# Side-chain replacements in a nanobody against a TfoX/Sxy family protein

The target, a TfoX/Sxy family protein from Alphaproteobacteria: MNRTDRPIAELKNMGPKTSVWLAEIGIHTERDLRQRGIIDAYIEVKARNPRIVNLMMLWALQGALMDINCLHLPDEIKAALKQDLINHT

The starting binder, a nanobody of 124 residues: QVQLQESGGGLVQAGGSLRLSCTTSGFLSRLYAISWFRQAPGEEREFVGAIRSIGGSTDYADSVKGRFTISRDNAKNTFYLQMNSLKTEDTAVYYCAKSHTLTAYGEPDLYNYWGQGTQVTVSS

Predicted complex (target, then binder):
């Protein structure tokens, strides 16, 4: 199986709840997520779930694509994600 | 707007070298990959190699490893593909492309922005 065809729930850091949130915005697979991009996906999920979704979701999305536990996401990557988020607002 | 423009293509004899440039503008993100693809007539686009925007790590298709090198010049907003020991099977239109993500897989549909391409012809 091609790695990019995996369902969201099979990715590291992802579970049933995050899979539903991403499905609601049309993201069902790793391929969908990579095509949409982490920042756009985060913004849309946050907009629909503003009281629940925080920056941990952004770390989780990036870690999922890097196959790394989001708790171990490098600080340089986190800083770049925050800057990219600012640039999109 | 994100824009990419390839240049440096041309005619070269087998065994020769050529350097392609990908001049970029309009990037708002720090997390992306720049990849080179190529397409011969009647073929699908084939992954050549990629460079990550953070860390600068590179990946190459097996068919070009050891012959091709990707680099960047931040001051000129330009990425390069240095092609050495060229073979006739390297003949193709070469494209640079940008993804929305830091990881760079070899699948064209994962890239959101594309240049118009530059022709490389390797004669025997």
């Amino acid at each position: 199986m091609n790695r990019t065809d995996r369902p969201i729930a099979e990715l590291k850091n992802m579970g049933p709840k995050t899979s539903v949130w991403l499905a609601e915005i049309g993201i069902h697979t790793e391929r969908d997520l990579r095509q949409r991009g982490i920042i756009d996906a985060y913004i849309e999920v946050k907009a629909r779930n503003p009281r629940i979704v925080n920056l941990m979701m952004l770390w989780a999305l990036q870690g999922a694509l890097m196959d790394i536990n989001c708790l171990h996401l490098p600080d340089e990557i986190k800083a770049a994600l925050k800057q990219d988020l600012i640039n999109h607002t | 707007q994100v824009q990419l423009q390839e240049s440096g293509g041309g005619l070269v004899q087998a065994g020769g070298s050529l350097r392609l440039s990908c001049t970029t503008s309009g990037f708002l993100s720090r997390l992306y990959a720049i990849s080179w693809f190529r397409q011969a007539p009647g073929e699908e686009r084939e992954f050549v190699g990629a460079i990550r925007s953070i860390g600068g790590s590179t990946d190459y298709a097996d068919s070009v490893k050891g012959r091709f090198t990707i680099s960047r010049d931040n001051a000129k907003n330009t990425f390069y593909l240095q092609m050495n020991s060229l073979k006739t099977e390297d003949t193709a239109v070469y494209y640079c492309a940008k993804s929305h993500t830091l990881t760079a897989y070899g699948e064209p549909d994962l890239y959101n922005y594309w240049g118009q391409g530059t022709q490389v012809t390797v004669s025997s």

The site is mostly helical. The binder's CDR3 lies against a basic stretch of the target around Arg31, Arg34 and Gln35, and also reaches Leu65 and the N-terminal loop. CDR1 and CDR2 meet the target's helical surface from Glu76 to Asn87. Numbering is sequential along each chain and follows no antibody scheme.

All structures and outcomes here come from computation, not from measurement. Each mutant is built on, and compared with, the best design so far, called the reference.

## 1. Arg52→Met

Is binding impaired by Arg52→Met?

Not at all; it is predicted to be greatly enhanced. Neither side chain at this CDR2 position keeps a lasting contact with the target, so contacts do not explain the gain. Shedding a positive charge may suit an arginine-rich site. This mutant becomes the reference.

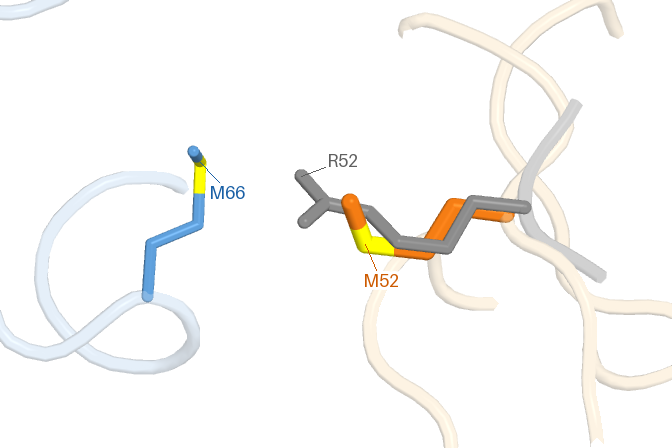
Arg52→Met with target Met66, showing the old side chain in gray, the new one in orange and the target in blue. Dashes in these pictures mark polar contacts in a single prediction; the discussion ignores those that don't recur across predictions.

## 2. Ile54→Leu and Asp109→Gln

Does the mutant with Ile54→Leu and Asp109→Gln show enhanced affinity over the reference?

No, its predicted affinity is diminished. In CDR2, leucine rests against target Glu76 and Ile77 as isoleucine does. In CDR3, Gln109 keeps the backbone hydrogen bond to target Gln35 but loses aspartate's side-chain bond to it and the salt bridge with target Arg31. The lost charge is the likelier cause, though the replacements are not tested separately.

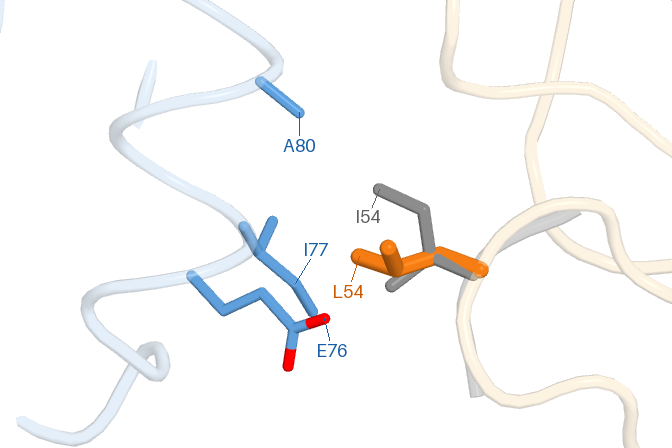
Ile54→Leu with target Glu76, Ile77 and Ala80.

## 3. Leu31→Val

Would Leu31→Val tighten or loosen the grip on the target?

Tighten it, by prediction. In CDR1, the shorter valine gives up target Ile77 but keeps Ala80, Leu81 and a backbone hydrogen bond to Asp84. Binder Leu102 now meets Ile77 and binder Ile54 reaches Ala80, while binder Leu28 loses its backbone bond to target Asn87. The smaller side chain may let neighbouring loops settle closer. Val31 is carried forward.

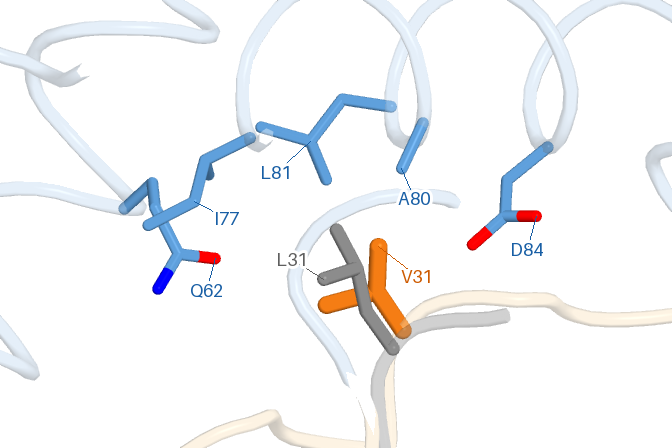
Leu31→Val with target Ile77, Ala80, Leu81 and Asp84.

## 4. Leu110→Ile

Put plainly, does Leu110→Ile help or harm binding?

It is predicted to harm it. Leu110, in CDR3, lies against target Arg31 and Arg34, whereas isoleucine reaches only Arg34. Binder Asp109 also loses a hydrogen bond to target Gln35. Arginine's carbon stem offers a nonpolar surface, and a side chain that branches nearer the backbone seems to cover it less well.

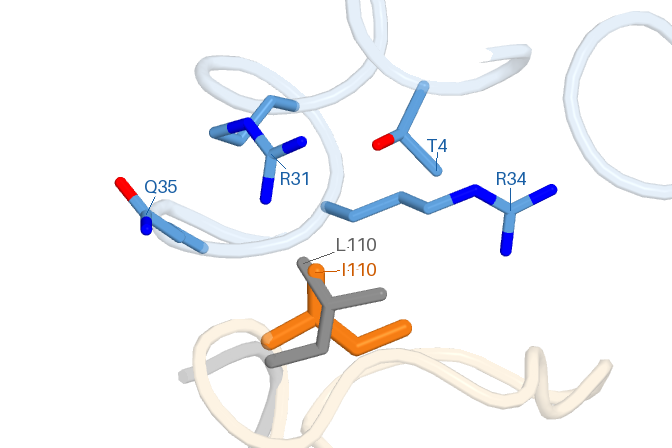
Leu110→Ile with target Thr4, Arg31, Arg34 and Gln35.

## 5. Glu107→Asp

How does Glu107→Asp alter the way the binder recognises the target?

Modelled recognition worsens. Glu107, in CDR3, forms a salt bridge with target Arg31 and hydrogen bonds to target Asn2 and Thr4. Aspartate keeps only the bridge. Binder Tyr105 also loses its hydrogen bond to target Arg34, and binder Asp109 its side-chain links to target Arg31 and Gln35. The charge is unchanged, so the shorter reach is probably responsible.

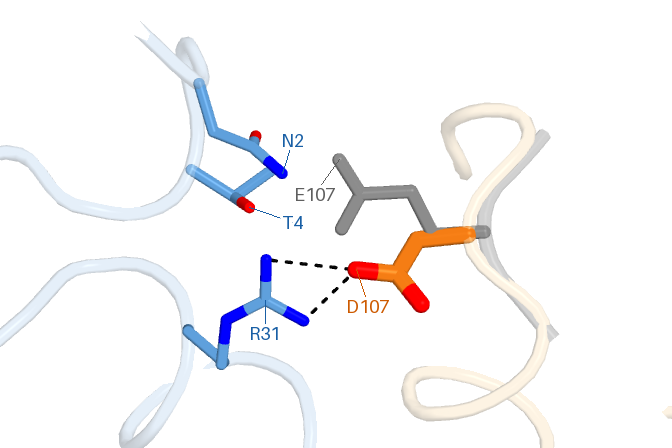
Glu107→Asp with target Asn2, Thr4 and Arg31.

## 6. Leu110→Arg

Is Leu110→Arg an upgrade?

No, it is a large predicted downgrade. The mutant cannot be placed reliably on the target, so its contacts are unknown. Leucine sits against target Arg31 and Arg34, and another positive charge there would plausibly be both repelled and crowded.

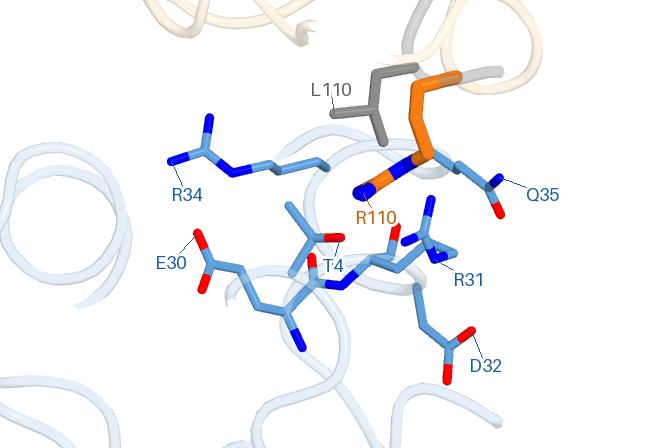
Leu110→Arg, overlaid on the reference pose, with target Arg31, Arg34 and Gln35.

## 7. Tyr105→Leu and Leu110→Asp

Is binding impaired by Tyr105→Leu together with Leu110→Asp?

Yes, predicted binding is severely impaired. In CDR3, Leu105 still touches target Thr4 and Arg34 but cannot make tyrosine's hydrogen bonds to target Arg3 and Arg34. Asp110 only grazes target Thr4 and Arg31, giving up leucine's packing. Binder Glu107 and Asp109 lose hydrogen bonds to target Thr4 and Gln35, respectively. Either replacement, or both, could be responsible.

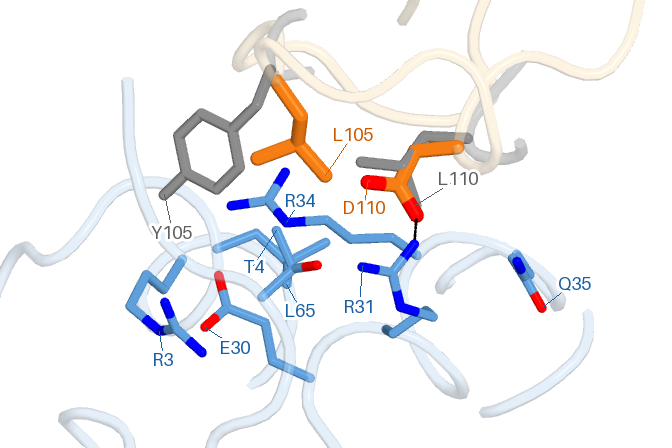
Tyr105→Leu and Leu110→Asp with target Arg3, Thr4, Arg31 and Arg34.

## 8. Ser29→Arg

Does the Ser29→Arg mutant show enhanced affinity over the reference?

No, its expected affinity is sharply diminished. Ser29, in CDR1, only brushes target Asp84, and the mutant yields no trustworthy complex, so contacts offer no explanation. The loop may need a small residue here to hold its shape.

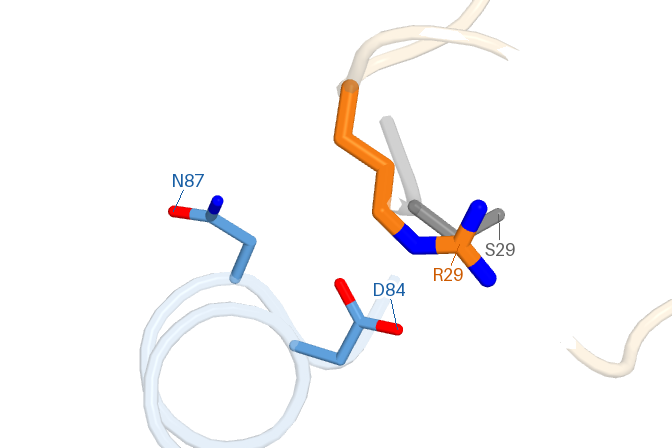
Ser29→Arg, overlaid on the reference pose, with target Asp84 and Asn87.

## 9. Thr101→Glu

Would Thr101→Glu tighten or loosen the grip on the target?

Loosen it considerably, as modelled. Thr101, in CDR3, nestles against target Arg34 and Leu65. Glutamate keeps Leu65 and forms a salt bridge with Arg34, but hydrogen bonds vanish between binder Tyr105 and target Arg3, and between binder Asn112 and the backbone of target Gln35. The new bridge apparently does not repay the cost of fitting a longer, charged group here.

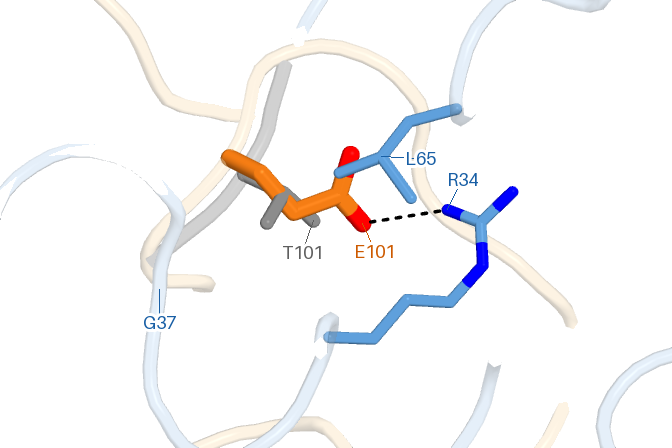
Thr101→Glu with target Arg34, Gly37 and Leu65.

## 10. Leu110→Glu

In plain terms, does Leu110→Glu help or harm binding?

It harms predicted binding badly. Glutamate touches target Arg34, loses leucine's contact with target Arg31 and forms a salt bridge with neither. Binder Tyr105 loses its contact with target Thr4 and its hydrogen bond to Arg34, and binder Glu107 its bond to target Asn2. Despite the surrounding positive charge, this position seems to call for nonpolar packing.

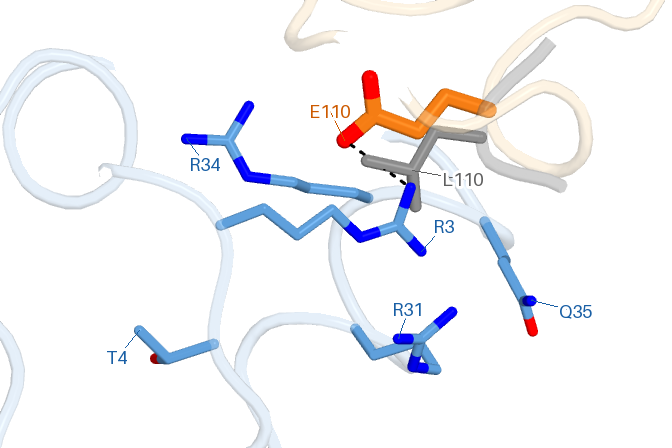
Leu110→Glu with target Thr4, Arg31, Arg34 and Gln35.

## 11. Val31→Asn

How does Val31→Asn alter recognition of the target?

Predicted recognition becomes much worse. Asparagine keeps valine's contacts and adds hydrogen bonds to target Asp84 and the backbone of target Ala80. In CDR3, however, binder His100 parts from target Gly37, and binder Thr101 and Thr103 lose contacts with target Arg34. Burying an amide on a nonpolar patch may cost more than its bonds return, and may shift the binder.

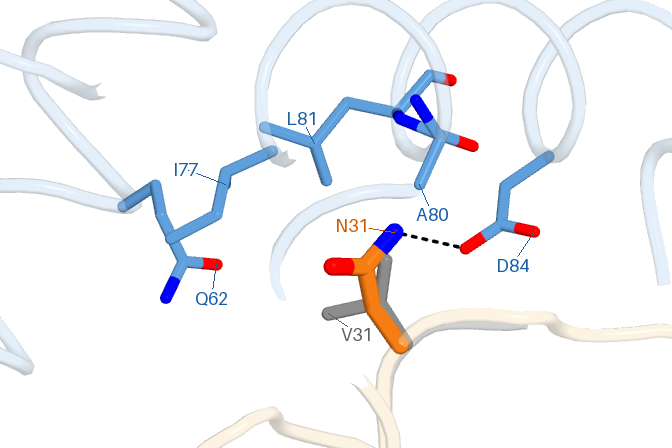
Val31→Asn with target Ala80, Leu81 and Asp84.

## 12. Ala104→Asp

Is Ala104→Asp an upgrade?

No, it is computed to be a steep downgrade. Both residues at this CDR3 position make only glancing contact with target Arg34, and binder Leu28 even regains its backbone bond to target Asn87. The contacts do not account for the result; aspartate might disturb the loop's preferred shape.

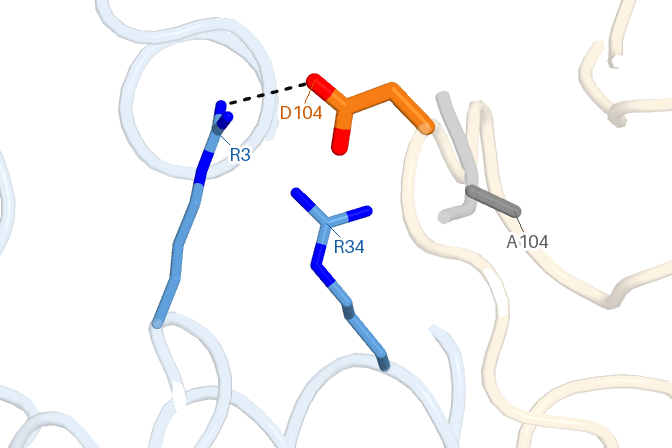
Ala104→Asp with target Arg3 and Arg34.

## 13. Tyr105→Glu

Is binding impaired by Tyr105→Glu?

Yes, it is predicted to be impaired. Tyrosine lies across target Arg3, Thr4 and Arg34 and hydrogen-bonds to the arginines. Glutamate gains a salt bridge with Arg34 but leaves Arg3 and Thr4, and comes close to the negative charge of target Glu30. Binder Asn112 also loses its bond to target Gln35. Repulsion may offset what the bridge offers.

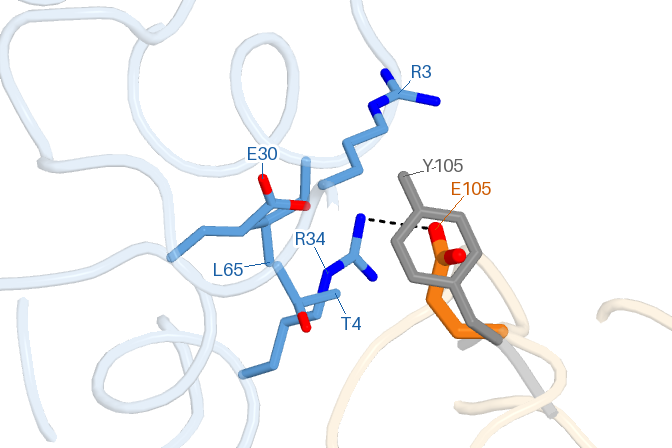
Tyr105→Glu with target Arg3, Thr4, Glu30 and Arg34.

## 14. Thr103→Gln

Does the Thr103→Gln mutant show enhanced affinity over the reference?

No, its computed affinity is greatly diminished. Thr103, in CDR3, hydrogen-bonds to target Arg34 through both backbone and side chain, and also bonds to the backbone of target Leu65. The mutant's placement is too uncertain to read, but a longer amide probably cannot stand in for threonine's closely held hydroxyl.

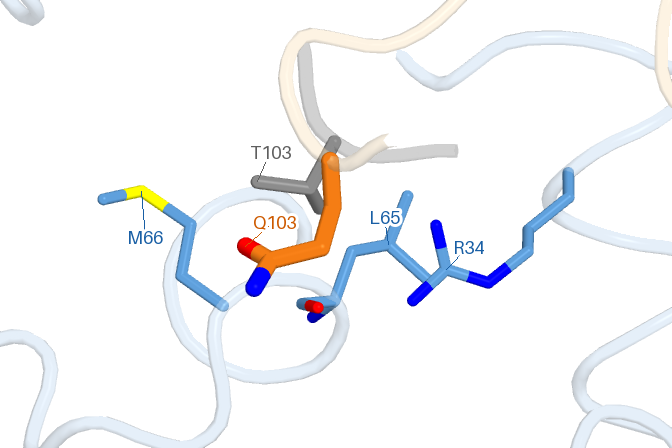
Thr103→Gln with target Arg34, Leu65 and Met66.

## 15. Thr101→Ser

Would Thr101→Ser tighten or loosen the grip on the target?

It is expected to loosen it a great deal. Serine stays against target Leu65 but loses target Arg34. Binder Thr103 loses its backbone bond to Arg34, and binder Asp109 a bond to target Gln35. Only a methyl group is removed, which suggests that it helps seat this part of CDR3.

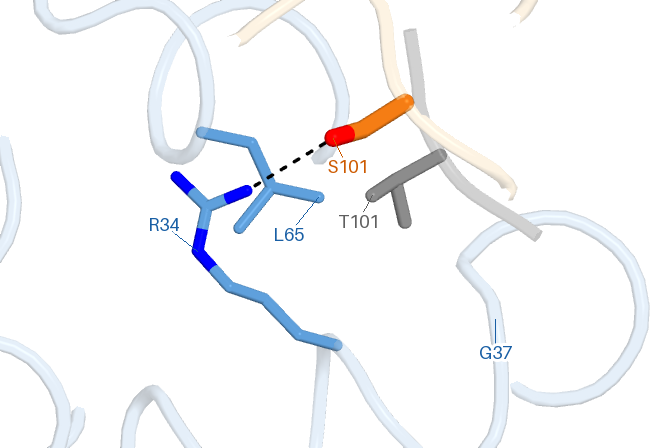
Thr101→Ser with target Arg34, Gly37 and Leu65.

## 16. Arg30→Ile and Tyr105→Arg

Put plainly, do Arg30→Ile and Tyr105→Arg together help or harm binding?

They are predicted to help. In CDR1, Ile30 keeps the contact with target Gln83 and the backbone bond to Asp84, and adds the nonpolar Ala80. Arg105 trades tyrosine's hydrogen bonds for a salt bridge with target Glu30, though it sits near the like charges of target Arg3, Arg6 and Arg34. Binder Thr103 and Leu110 gain contacts with target Met66 and Thr4, respectively. Neither replacement can be credited alone, and both enter the reference.

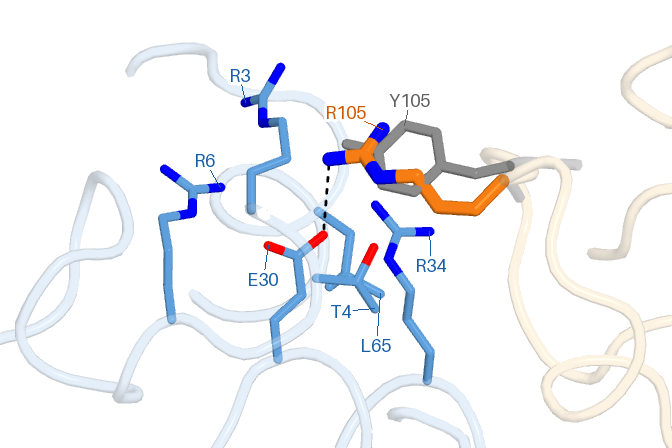
Tyr105→Arg with target Arg3, Arg6, Glu30 and Arg34.

## 17. Thr103→Arg

How does Thr103→Arg alter the way the binder recognises the target?

Recognition worsens markedly in the prediction. Threonine's hydrogen bonds and close packing disappear, and arginine merely skims target Arg34, Leu65, Met66 and Asp67. Binder Thr101 also loses contact with Arg34. A long cation appears ill suited to a spot where a small hydroxyl bonds to a target arginine.

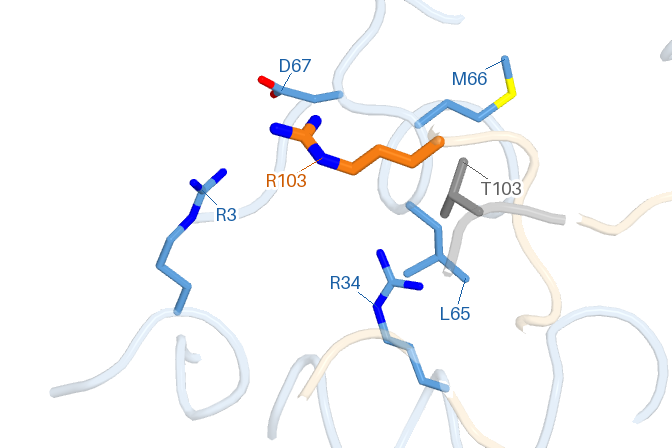
Thr103→Arg with target Arg34, Leu65, Met66 and Asp67.

## 18. Thr103→Gln and Arg105→Lys

Is Thr103→Gln with Arg105→Lys an upgrade?

No, it is a predicted downgrade. Gln103 keeps the backbone bond to target Arg34 and the contact with target Met66, but lacks threonine's side-chain bonds. Lys105 loses the bridge to target Glu30 while staying near target Arg3 and Arg34. Mutant 14 casts suspicion on glutamine, but it has a different reference, so lysine's share is unknown.

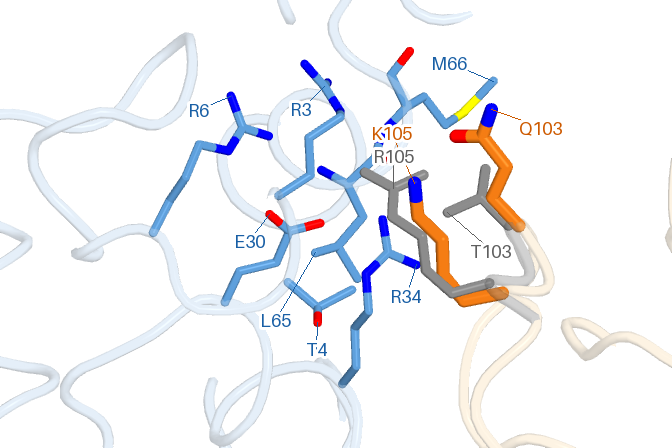
Thr103→Gln and Arg105→Lys with target Arg3, Glu30, Arg34, Leu65 and Met66.

## 19. Arg105→Gly

Is binding impaired by Arg105→Gly?

Not at all; predicted binding is enhanced. Glycine makes no persistent contact with the target, so the bridge to Glu30 and the packing against Arg3 and Arg34 are gone. So is the positive charge beside target Arg3, Arg6 and Arg34. Relief from that repulsion, or added freedom in the loop, may outweigh the losses. Gly105 is kept.

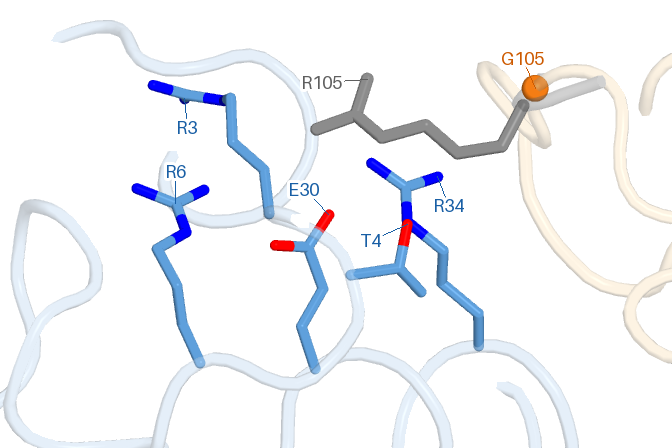
Arg105→Gly with target Arg3, Arg6, Glu30 and Arg34.

## What the predictions favor

The best design is mutant 19, which carries Arg30→Ile, Leu31→Val, Arg52→Met and Tyr105→Gly relative to the start. It is predicted to bind far better than the start, and its interface is modelled with confidence.

Its sequence: QVQLQESGGGLVQAGGSLRLSCTTSGFLSIVYAISWFRQAPGEEREFVGAIMSIGGSTDYADSVKGRFTISRDNAKNTFYLQMNSLKTEDTAVYYCAKSHTLTAGGEPDLYNYWGQGTQVTVSS

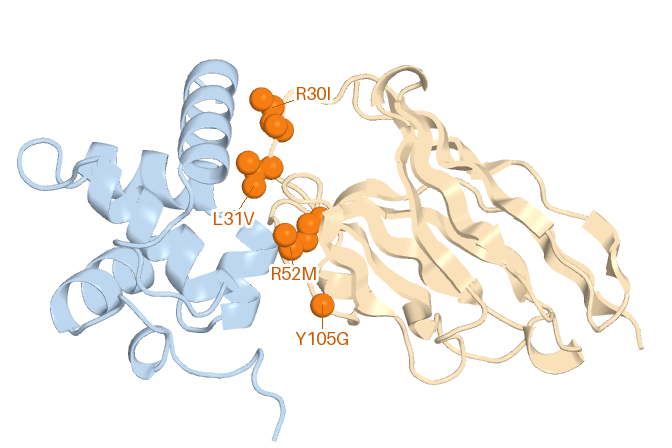
The final complex, with the target in pale blue, the binder in pale orange and side chains that differ from the start as orange spheres.

The predictions favor a CDR3 fitted closely around target Arg31, Arg34 and Gln35. Binder positions 101 and 103 prefer threonine, apparently for its methyl at 101 and its hydroxyl at 103. Binder Glu107 and Asp109 pair with target Arg31, and the longer acid is preferred at 107. At binder position 110, leucine against the target arginines does better than isoleucine and far better than a charged residue.

Along the target surface from Glu76 to Asn87, the favored design presents nonpolar Ile30, Val31 and Ile54, while its CDR1 backbone bonds to target Asp84 and Asn87. Methionine is favored over arginine at binder position 52, and glycine over arginine at 105, although neither holds a contact. Glycine and tyrosine are never compared directly at 105.

In the binder, the predictions argue against arginine at 29, 103 or 110, and against asparagine at 31. They also argue against adding acids simply because the site is basic: those at 101, 104, 105 and 110 all fare worse, even where they form a new salt bridge.